Interviewer: The target is a plasmid stabilisation system protein from Bacillota.

Target sequence: MQLKLSKQAQKYLDSVDSNTRKKLYKALEQLSKLEGNIVKLKGTNNCYRYKIAHYRILFKWDKGDIMITVAEINTRTNIKY

Starting minibinder: NLRVKVNIDDPSASPDEKFMLIIIAGTLALIMGKAQGLSKKDLRIIYEALDRQFDKVPSKKRQLAKKFLYEFYKQMLQ

In silico complex, binder last:
């Protein structure tokens, strides 16, 4: 997968702040390397966790259902019960 | 029938960050779906579920952000 972007995609990237732009470029680069290695995602019981930049993306692939949850790593997402 | 539920819950995120998160989640979901052998119809269902998340974010940049994910989705179908 190549990071060749159209002029409209570049307009979006130019419109965001530099920190957001850097995070998105880094995330897209990491995702392009992942395409052939999806089996290496950490997970149990059809649940996959992907760490990218400052975020965690949780995927649950359950026959006919997909659940996608996105959380920022530096938030307090680990609440003890 | 594929059902996709999306929860992007970061109330402190700016509109730019929320769009970035939708783009990242959508890109990853499409990569995972293709690797799982999902049909073009099912990949479209995934794309549309993520595309609707942009509508929840008030911003002048919404259409540019939507175009970003759409172009990636189109590349995945080739």
């Amino acid at each position: 997968m190549q990071l060749k972007l159209s002029k409209q995609a570049q307009k979006y990237l130019d419109s965001v702040d530099s920190n957001t732009r850097k995070k998105l470029y880094k995330a897209l680069e990491q995702l392009s390397k992942l395409e052939g290695n999806i089996v290496k995602l950490k997970g149990t019981n059809n649940c996959y966790r992907y760490k990218i930049a400052h975020y965690r993306i949780l995927f649950k692939w359950d026959k006919g259902d997909i659940m996608i949850t996105v959380a920022e790593i530096n938030t307090r997402t680990n609440i003890k019960y | 029938n594929l059902r996709v539920k999306v929860n992007i819950d970061d109330p402190s995120a700016s509109p730019d960050e929320k769009f970035m998160l939708i783009i990242i989640a959508g890109t990853l979901a499409l990569i995972m779906g293709k690797a799982q052998g999902l049909s073009k119809k099912d990949l479209r269902i995934i794309y549309e579920a993520l595309d609707r998340q942009f509508d929840k974010v008030p911003s002048k940049k919404r259409q540019l952000a939507k175009k970003f994910l759409y172009e990636f989705y189109k590349q995945m179908l080739q």

Designer: Every structure and outcome here is a computed prediction, not a laboratory measurement.

Interviewer: If the binder's A25R mutant were built, would it beat the starting baseline?

Designer: Probably not; it is predicted to fall far short. Ala25, in helix 1, grazes the target's Ile57, Ile68 and Val70. The mutant has no reliable bound structure, plausibly because this hydrophobic spot cannot accommodate a long, charged arginine.

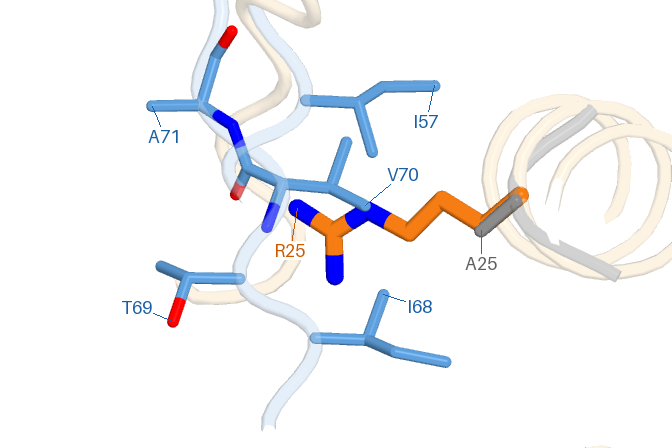
A25R laid onto the baseline pose, with the old side chain gray, the new one orange, and target residues including Ile57, Ile68 and Val70 blue. Only one of the repeated predictions is pictured each time, with dashes for its possible hydrogen bonds; only those that persist from model to model count as bonds in the text.

Interviewer: Which binds more strongly, A65Y or the baseline?

Designer: The baseline, by a large predicted margin. Ala65, in helix 3, rests against the target's Tyr12. The mutant cannot be placed with confidence, suggesting there is too little room for another ring.

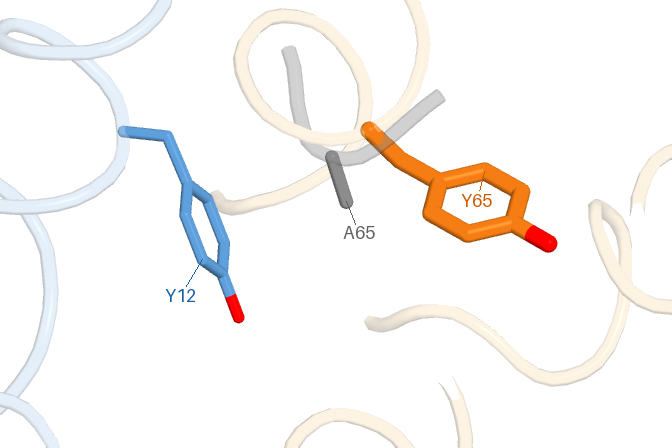
A65Y laid onto the baseline pose, beside target Tyr12.

Interviewer: Does L38F bind more tightly than the baseline?

Designer: No, about as tightly in the prediction, so leucine stays. This loop residue keeps its contact with target Trp61 and, as phenylalanine, also reaches target Ile66. Meanwhile, binder Leu28 loses target Ile57.

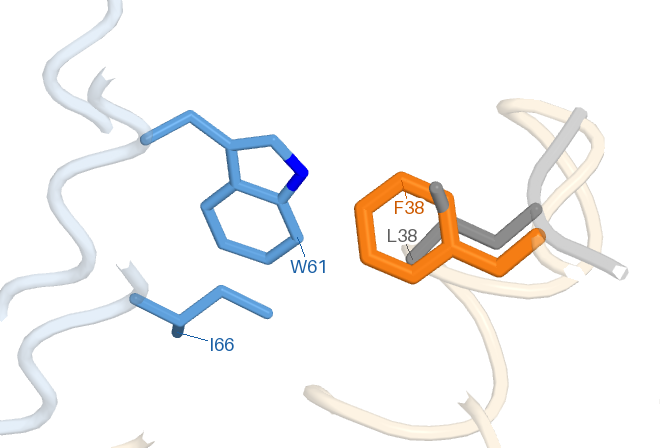
L38F with target Trp61 and Ile66.

Interviewer: F19I would impair recognition of the target. True?

Designer: True, and the predicted loss is large. Phe19, in helix 1, lies against target Tyr12, whereas isoleucine leaves the binding arrangement uncertain. A branched aliphatic side chain may be a poor substitute for contact between aromatic rings.

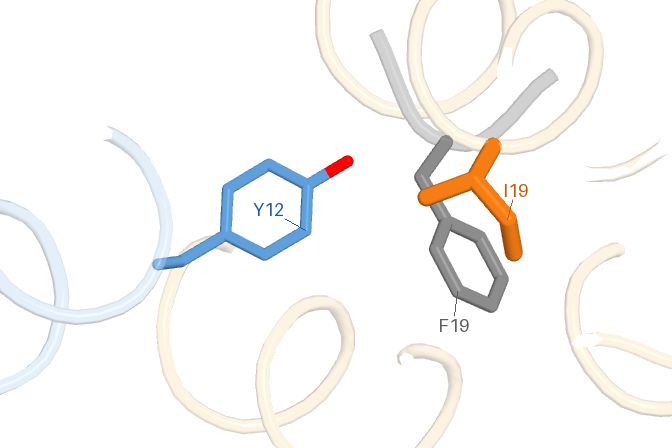
F19I with target Tyr12.

Interviewer: Assume K5T/K67D is introduced. Is binding predicted to drop?

Designer: No, it is predicted to rise, and this becomes the baseline. Position 5, in the binder's strand, keeps its backbone hydrogen bonds to target Ile66 and Ile68. Position 67, in helix 3, loses steady contact with target Gln8, while binder Ala29 gains target Ile68. These contacts don't clearly explain the gain, and neither mutation can be credited alone.

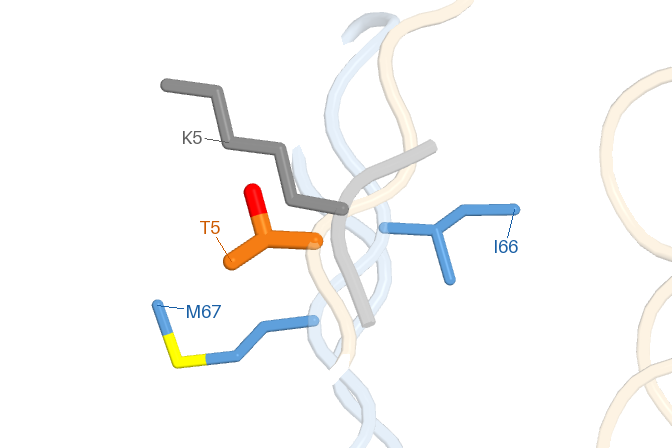
K5T with target Ile66 and Met67.

Interviewer: Would L28V beat that baseline?

Designer: Probably not; they are predicted to be even, so Leu28 stays. In helix 1, valine keeps the target's Leu31 and Phe59 and trades its Ile57 for Ile38 and Tyr50. Binder Thr27 and Ala29 lose packing while Asp16 and Glu17 gain contacts, so the changes may cancel.

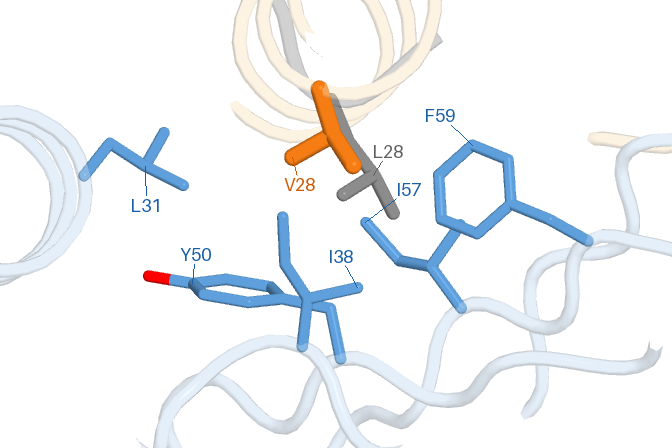
L28V with target Leu31, Ile38, Tyr50, Ile57 and Phe59.

Interviewer: How does M32N/Q75E rank against the baseline?

Designer: The baseline is predicted to bind far more strongly. Position 32, in helix 1, still meets target Tyr48 and Phe59, but with a polar amide that may be costly to bury. Position 75, in helix 3, loses its hydrogen bond to the backbone of target Lys4. Either mutation could be responsible.

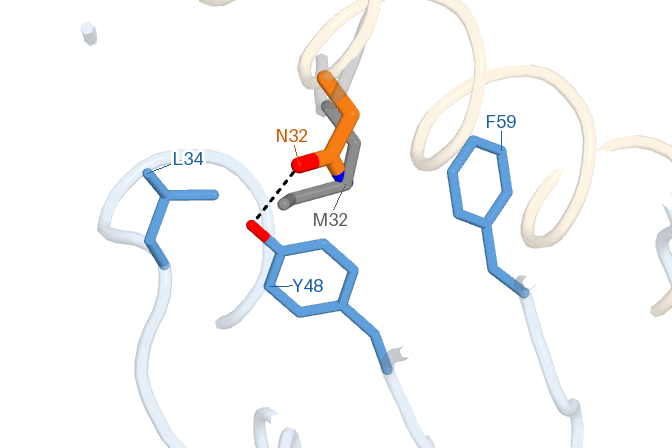
M32N with target Leu34, Tyr48 and Phe59.

Interviewer: Does N7D/E71L bind more tightly?

Designer: No, modelled binding is similar, and neither mutation is kept. Strand position 7 retains its hydrogen bonds to target Ile68 and Val70, which use only backbone atoms. In helix 3, position 71 exchanges a hydrogen bond to target Ser6 for packing against target Gln8.

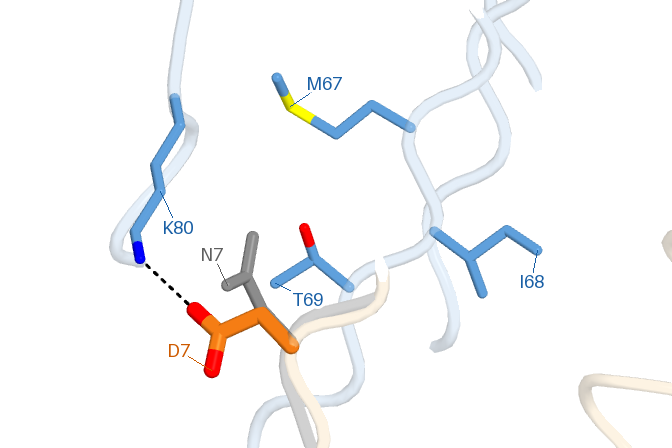
N7D with target Met67, Ile68 and Thr69.

Interviewer: Is it true that R3Q/Q36I would impair recognition?

Designer: Yes, severely, according to the prediction. Replacing the strand's Arg3 removes a salt bridge to target Asp65, and a backbone hydrogen bond to target Gly64 also goes. Position 36, in helix 1, still touches target Trp61. A loosened strand end is a plausible cause, but the two mutations aren't separated.

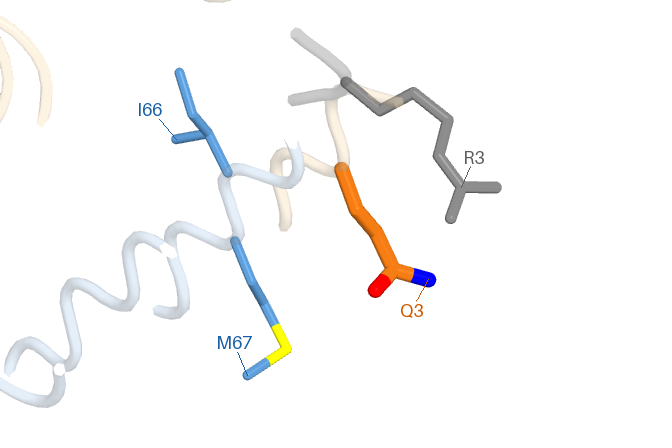
R3Q with target Ile66 and Met67, the old binder laid onto the new pose.

Interviewer: With E17Y, is binding predicted to drop?

Designer: Yes, it is predicted to drop. Glu17, in helix 1, only skims the target, while tyrosine packs against the target's Tyr55 and Glu72 and hydrogen bonds to the latter. However, binder Leu2, Arg3 and Val4 each lose a contact, so the local gain may come with poorer seating of the strand.

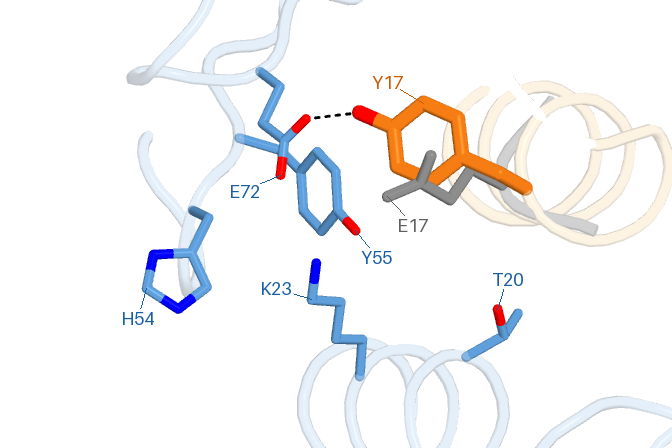
E17Y with target Lys23, Tyr55 and Glu72.

Interviewer: If D10A were built, would it beat the baseline?

Designer: Most likely, yes; predicted binding improves, and it is carried forward. Asp10, in the loop after the strand, hydrogen bonds to target Tyr55 but sits near the negative charge of target Glu72. Alanine gives up that bond, keeps the Tyr55 packing and probably relieves repulsion. Glu72 now also pairs with the backbone of binder Asp9 and touches binder Pro11.

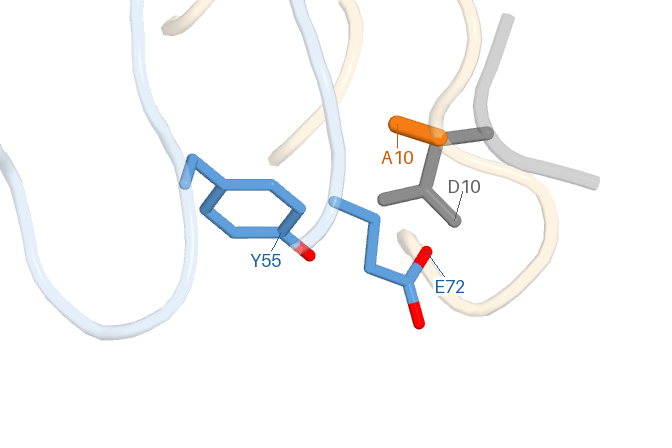
D10A with target Tyr55 and Glu72.

Interviewer: Which binds more strongly, I24V or the new baseline?

Designer: Neither; the predictions look equivalent, so Ile24 remains. Shortening this helix 1 side chain loses the target's Leu24 but preserves its Ala27, Tyr50 and Ile57, apparently enough hydrophobic contact.

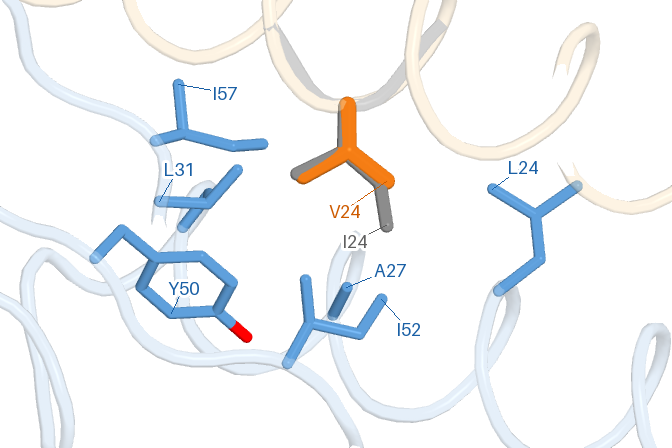
I24V with target Leu24, Ala27, Tyr50 and Ile57.

Interviewer: Does V4K bind more tightly?

Designer: No, it is expected to bind just as tightly, and it isn't kept. The strand's Val4 rests on target Ile66, which lysine only brushes. Elsewhere, binder Ala25 loses target Ile57 while binder Glu17 gains a salt bridge to target Lys23, perhaps an even trade.

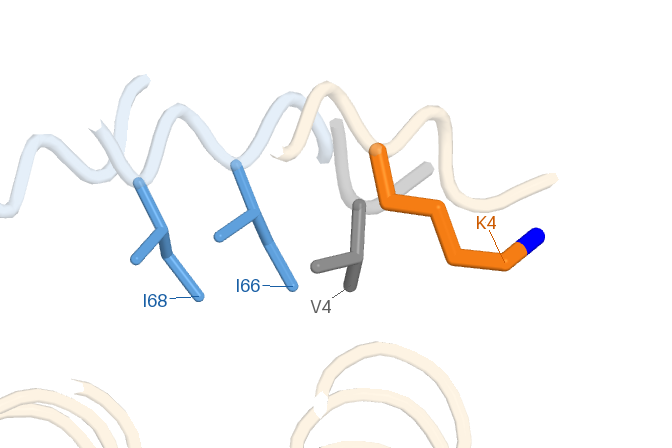
V4K with target Ile66 and Ile68.

Interviewer: L2F/D9N would impair recognition. True?

Designer: Not true; predicted recognition stays steady, and the baseline stands. Loop position 2 keeps target Ile66 but loses target Gly64. Strand position 9 bonds to target Val70 and Glu72 through its backbone, which asparagine also supplies.

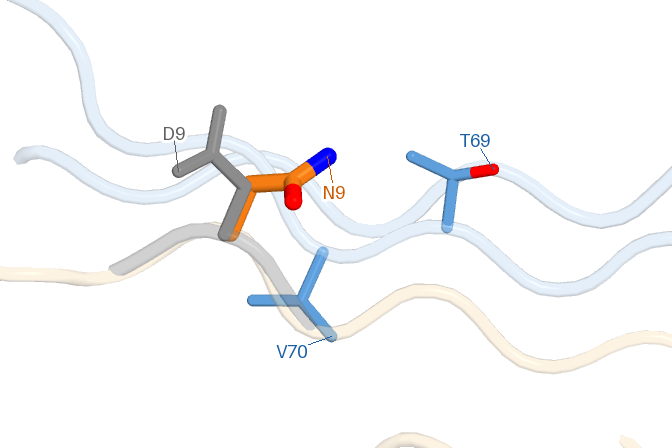
D9N with target Thr69 and Val70.

Interviewer: Assume M32L is introduced. Is binding predicted to drop?

Designer: No, it is predicted to rise, so Leu32 joins the baseline. Like methionine, it lies against target Tyr48 and Phe59. Leucine is less flexible and, unlike asparagine, nonpolar, which may suit these rings. Binder Glu17 also gains its salt bridge to target Lys23, but that appears in neutral mutants too.

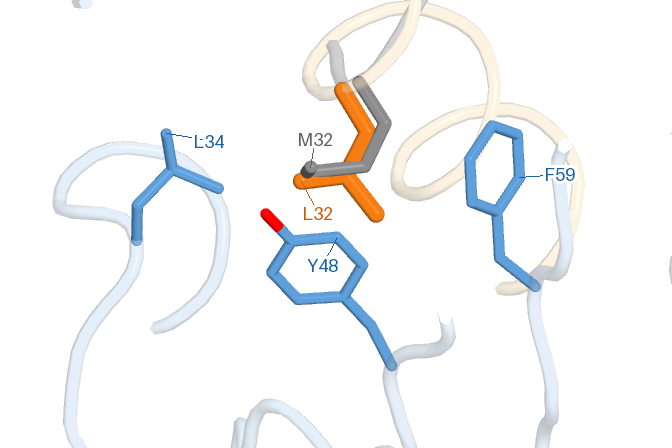
M32L with target Leu34, Tyr48 and Phe59.

Interviewer: Would I24V beat the baseline with Leu32 in place?

Designer: Probably not; they are again computed to be even, and isoleucine stays. Valine once more loses the target's Leu24 while holding its Ala27, Tyr50 and Ile57.

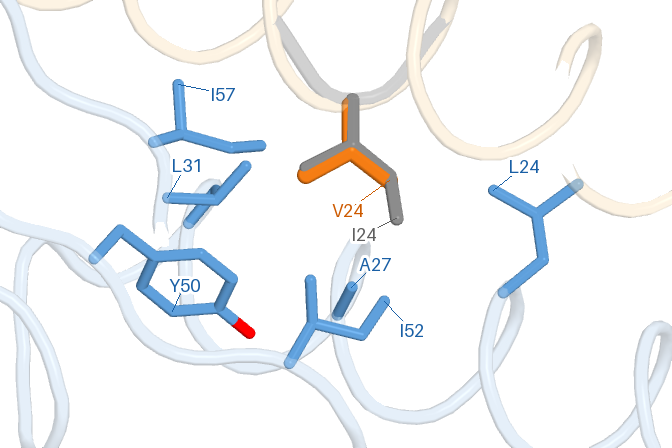
I24V with target Leu24, Ala27, Tyr50 and Ile57.

Interviewer: How does E17F rank against the baseline?

Designer: Their predicted binding is equivalent, so Glu17 remains. Phenylalanine replaces the salt bridge with packing against target Lys23 and Tyr55. A ring is therefore tolerated here; tyrosine's earlier penalty may reflect its hydroxyl or the different baseline.

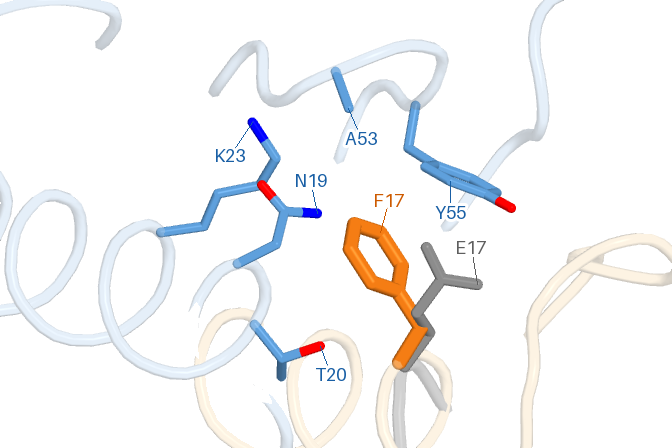
E17F with target Thr20, Lys23 and Tyr55.

Interviewer: Does E71A/Q75L bind more tightly?

Designer: No, just as tightly in the prediction, and neither mutation is kept. Helix 3 loses hydrogen bonds to target Ser6 and the backbone of target Lys4. These seem dispensable, which hints that Asn32 is the larger problem in M32N/Q75E, although glutamate at 75 could carry its own cost.

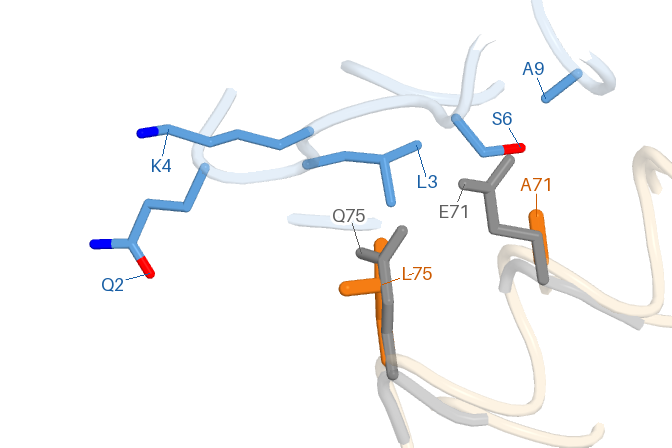
E71A/Q75L with target Lys4, Ser6 and Ala9.

Interviewer: F72M would impair recognition. True?

Designer: Not true; recognition is predicted to improve, and the mutation is kept. Phe72, in helix 3, contacts target Leu3, whereas methionine only grazes target Lys4, Leu5 and Leu28. The contacts don't explain this gain.

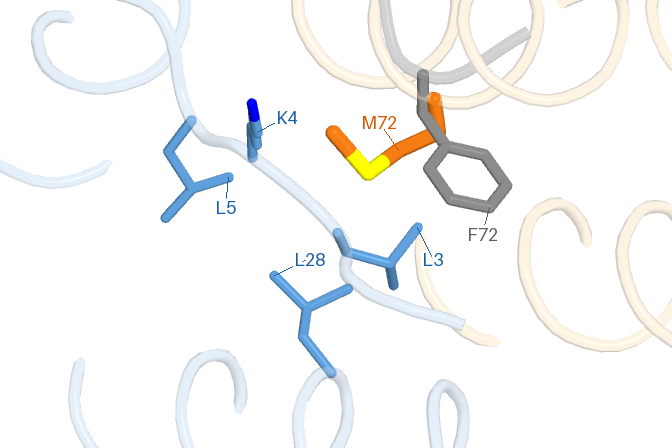
F72M with target Leu3, Lys4, Leu5 and Leu28.

Interviewer: Which design ranks highest overall?

Designer: The one carrying K5T/D10A/M32L/K67D/F72M. It has a confidently modelled interface and is predicted to bind far better than the start.

Its sequence: NLRVTVNIDAPSASPDEKFMLIIIAGTLALILGKAQGLSKKDLRIIYEALDRQFDKVPSKKRQLAKDFLYEMYKQMLQ

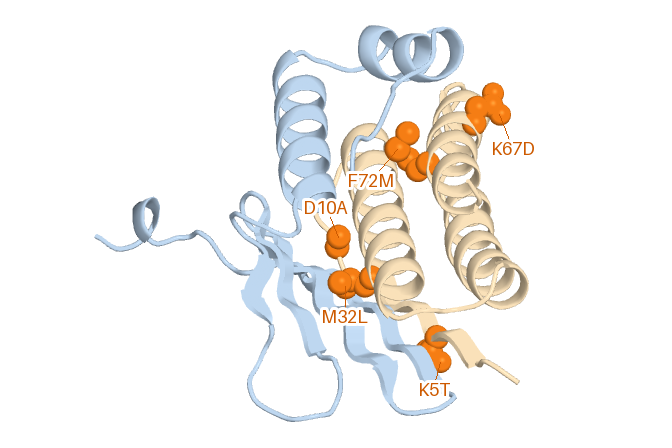
The final complex, with the target pale blue, the binder pale orange and side chains that differ from the start as orange spheres.

Interviewer: What does this target want from a binder?

Designer: The predictions favor a strand whose positions 3, 5, 7 and 9 pair with the target's backbone from Gly64 to Glu72. Several side chains there can vary, but charge seems to matter at the ends. That suggests keeping Arg3 near target Asp65 and a neutral alanine at 10, avoiding an acid there beside target Glu72.

Along helix 1, they favor hydrophobic side chains: isoleucine or valine at 24, leucine or valine at 28, and leucine at 32 against target Tyr48 and Phe59, where a polar residue looks risky. Position 25 favors alanine over a bulky, charged residue. Target Tyr12 is best served by aromatic Phe19 and small Ala65 on the binder, so avoid removing the ring at 19 or adding one at 65.

In helix 3, the predictions prefer methionine to phenylalanine at 72, while the hydrogen bonds from 71 and 75 appear optional. Adding aromatic contacts at binder positions 17 or 38 brings no predicted benefit.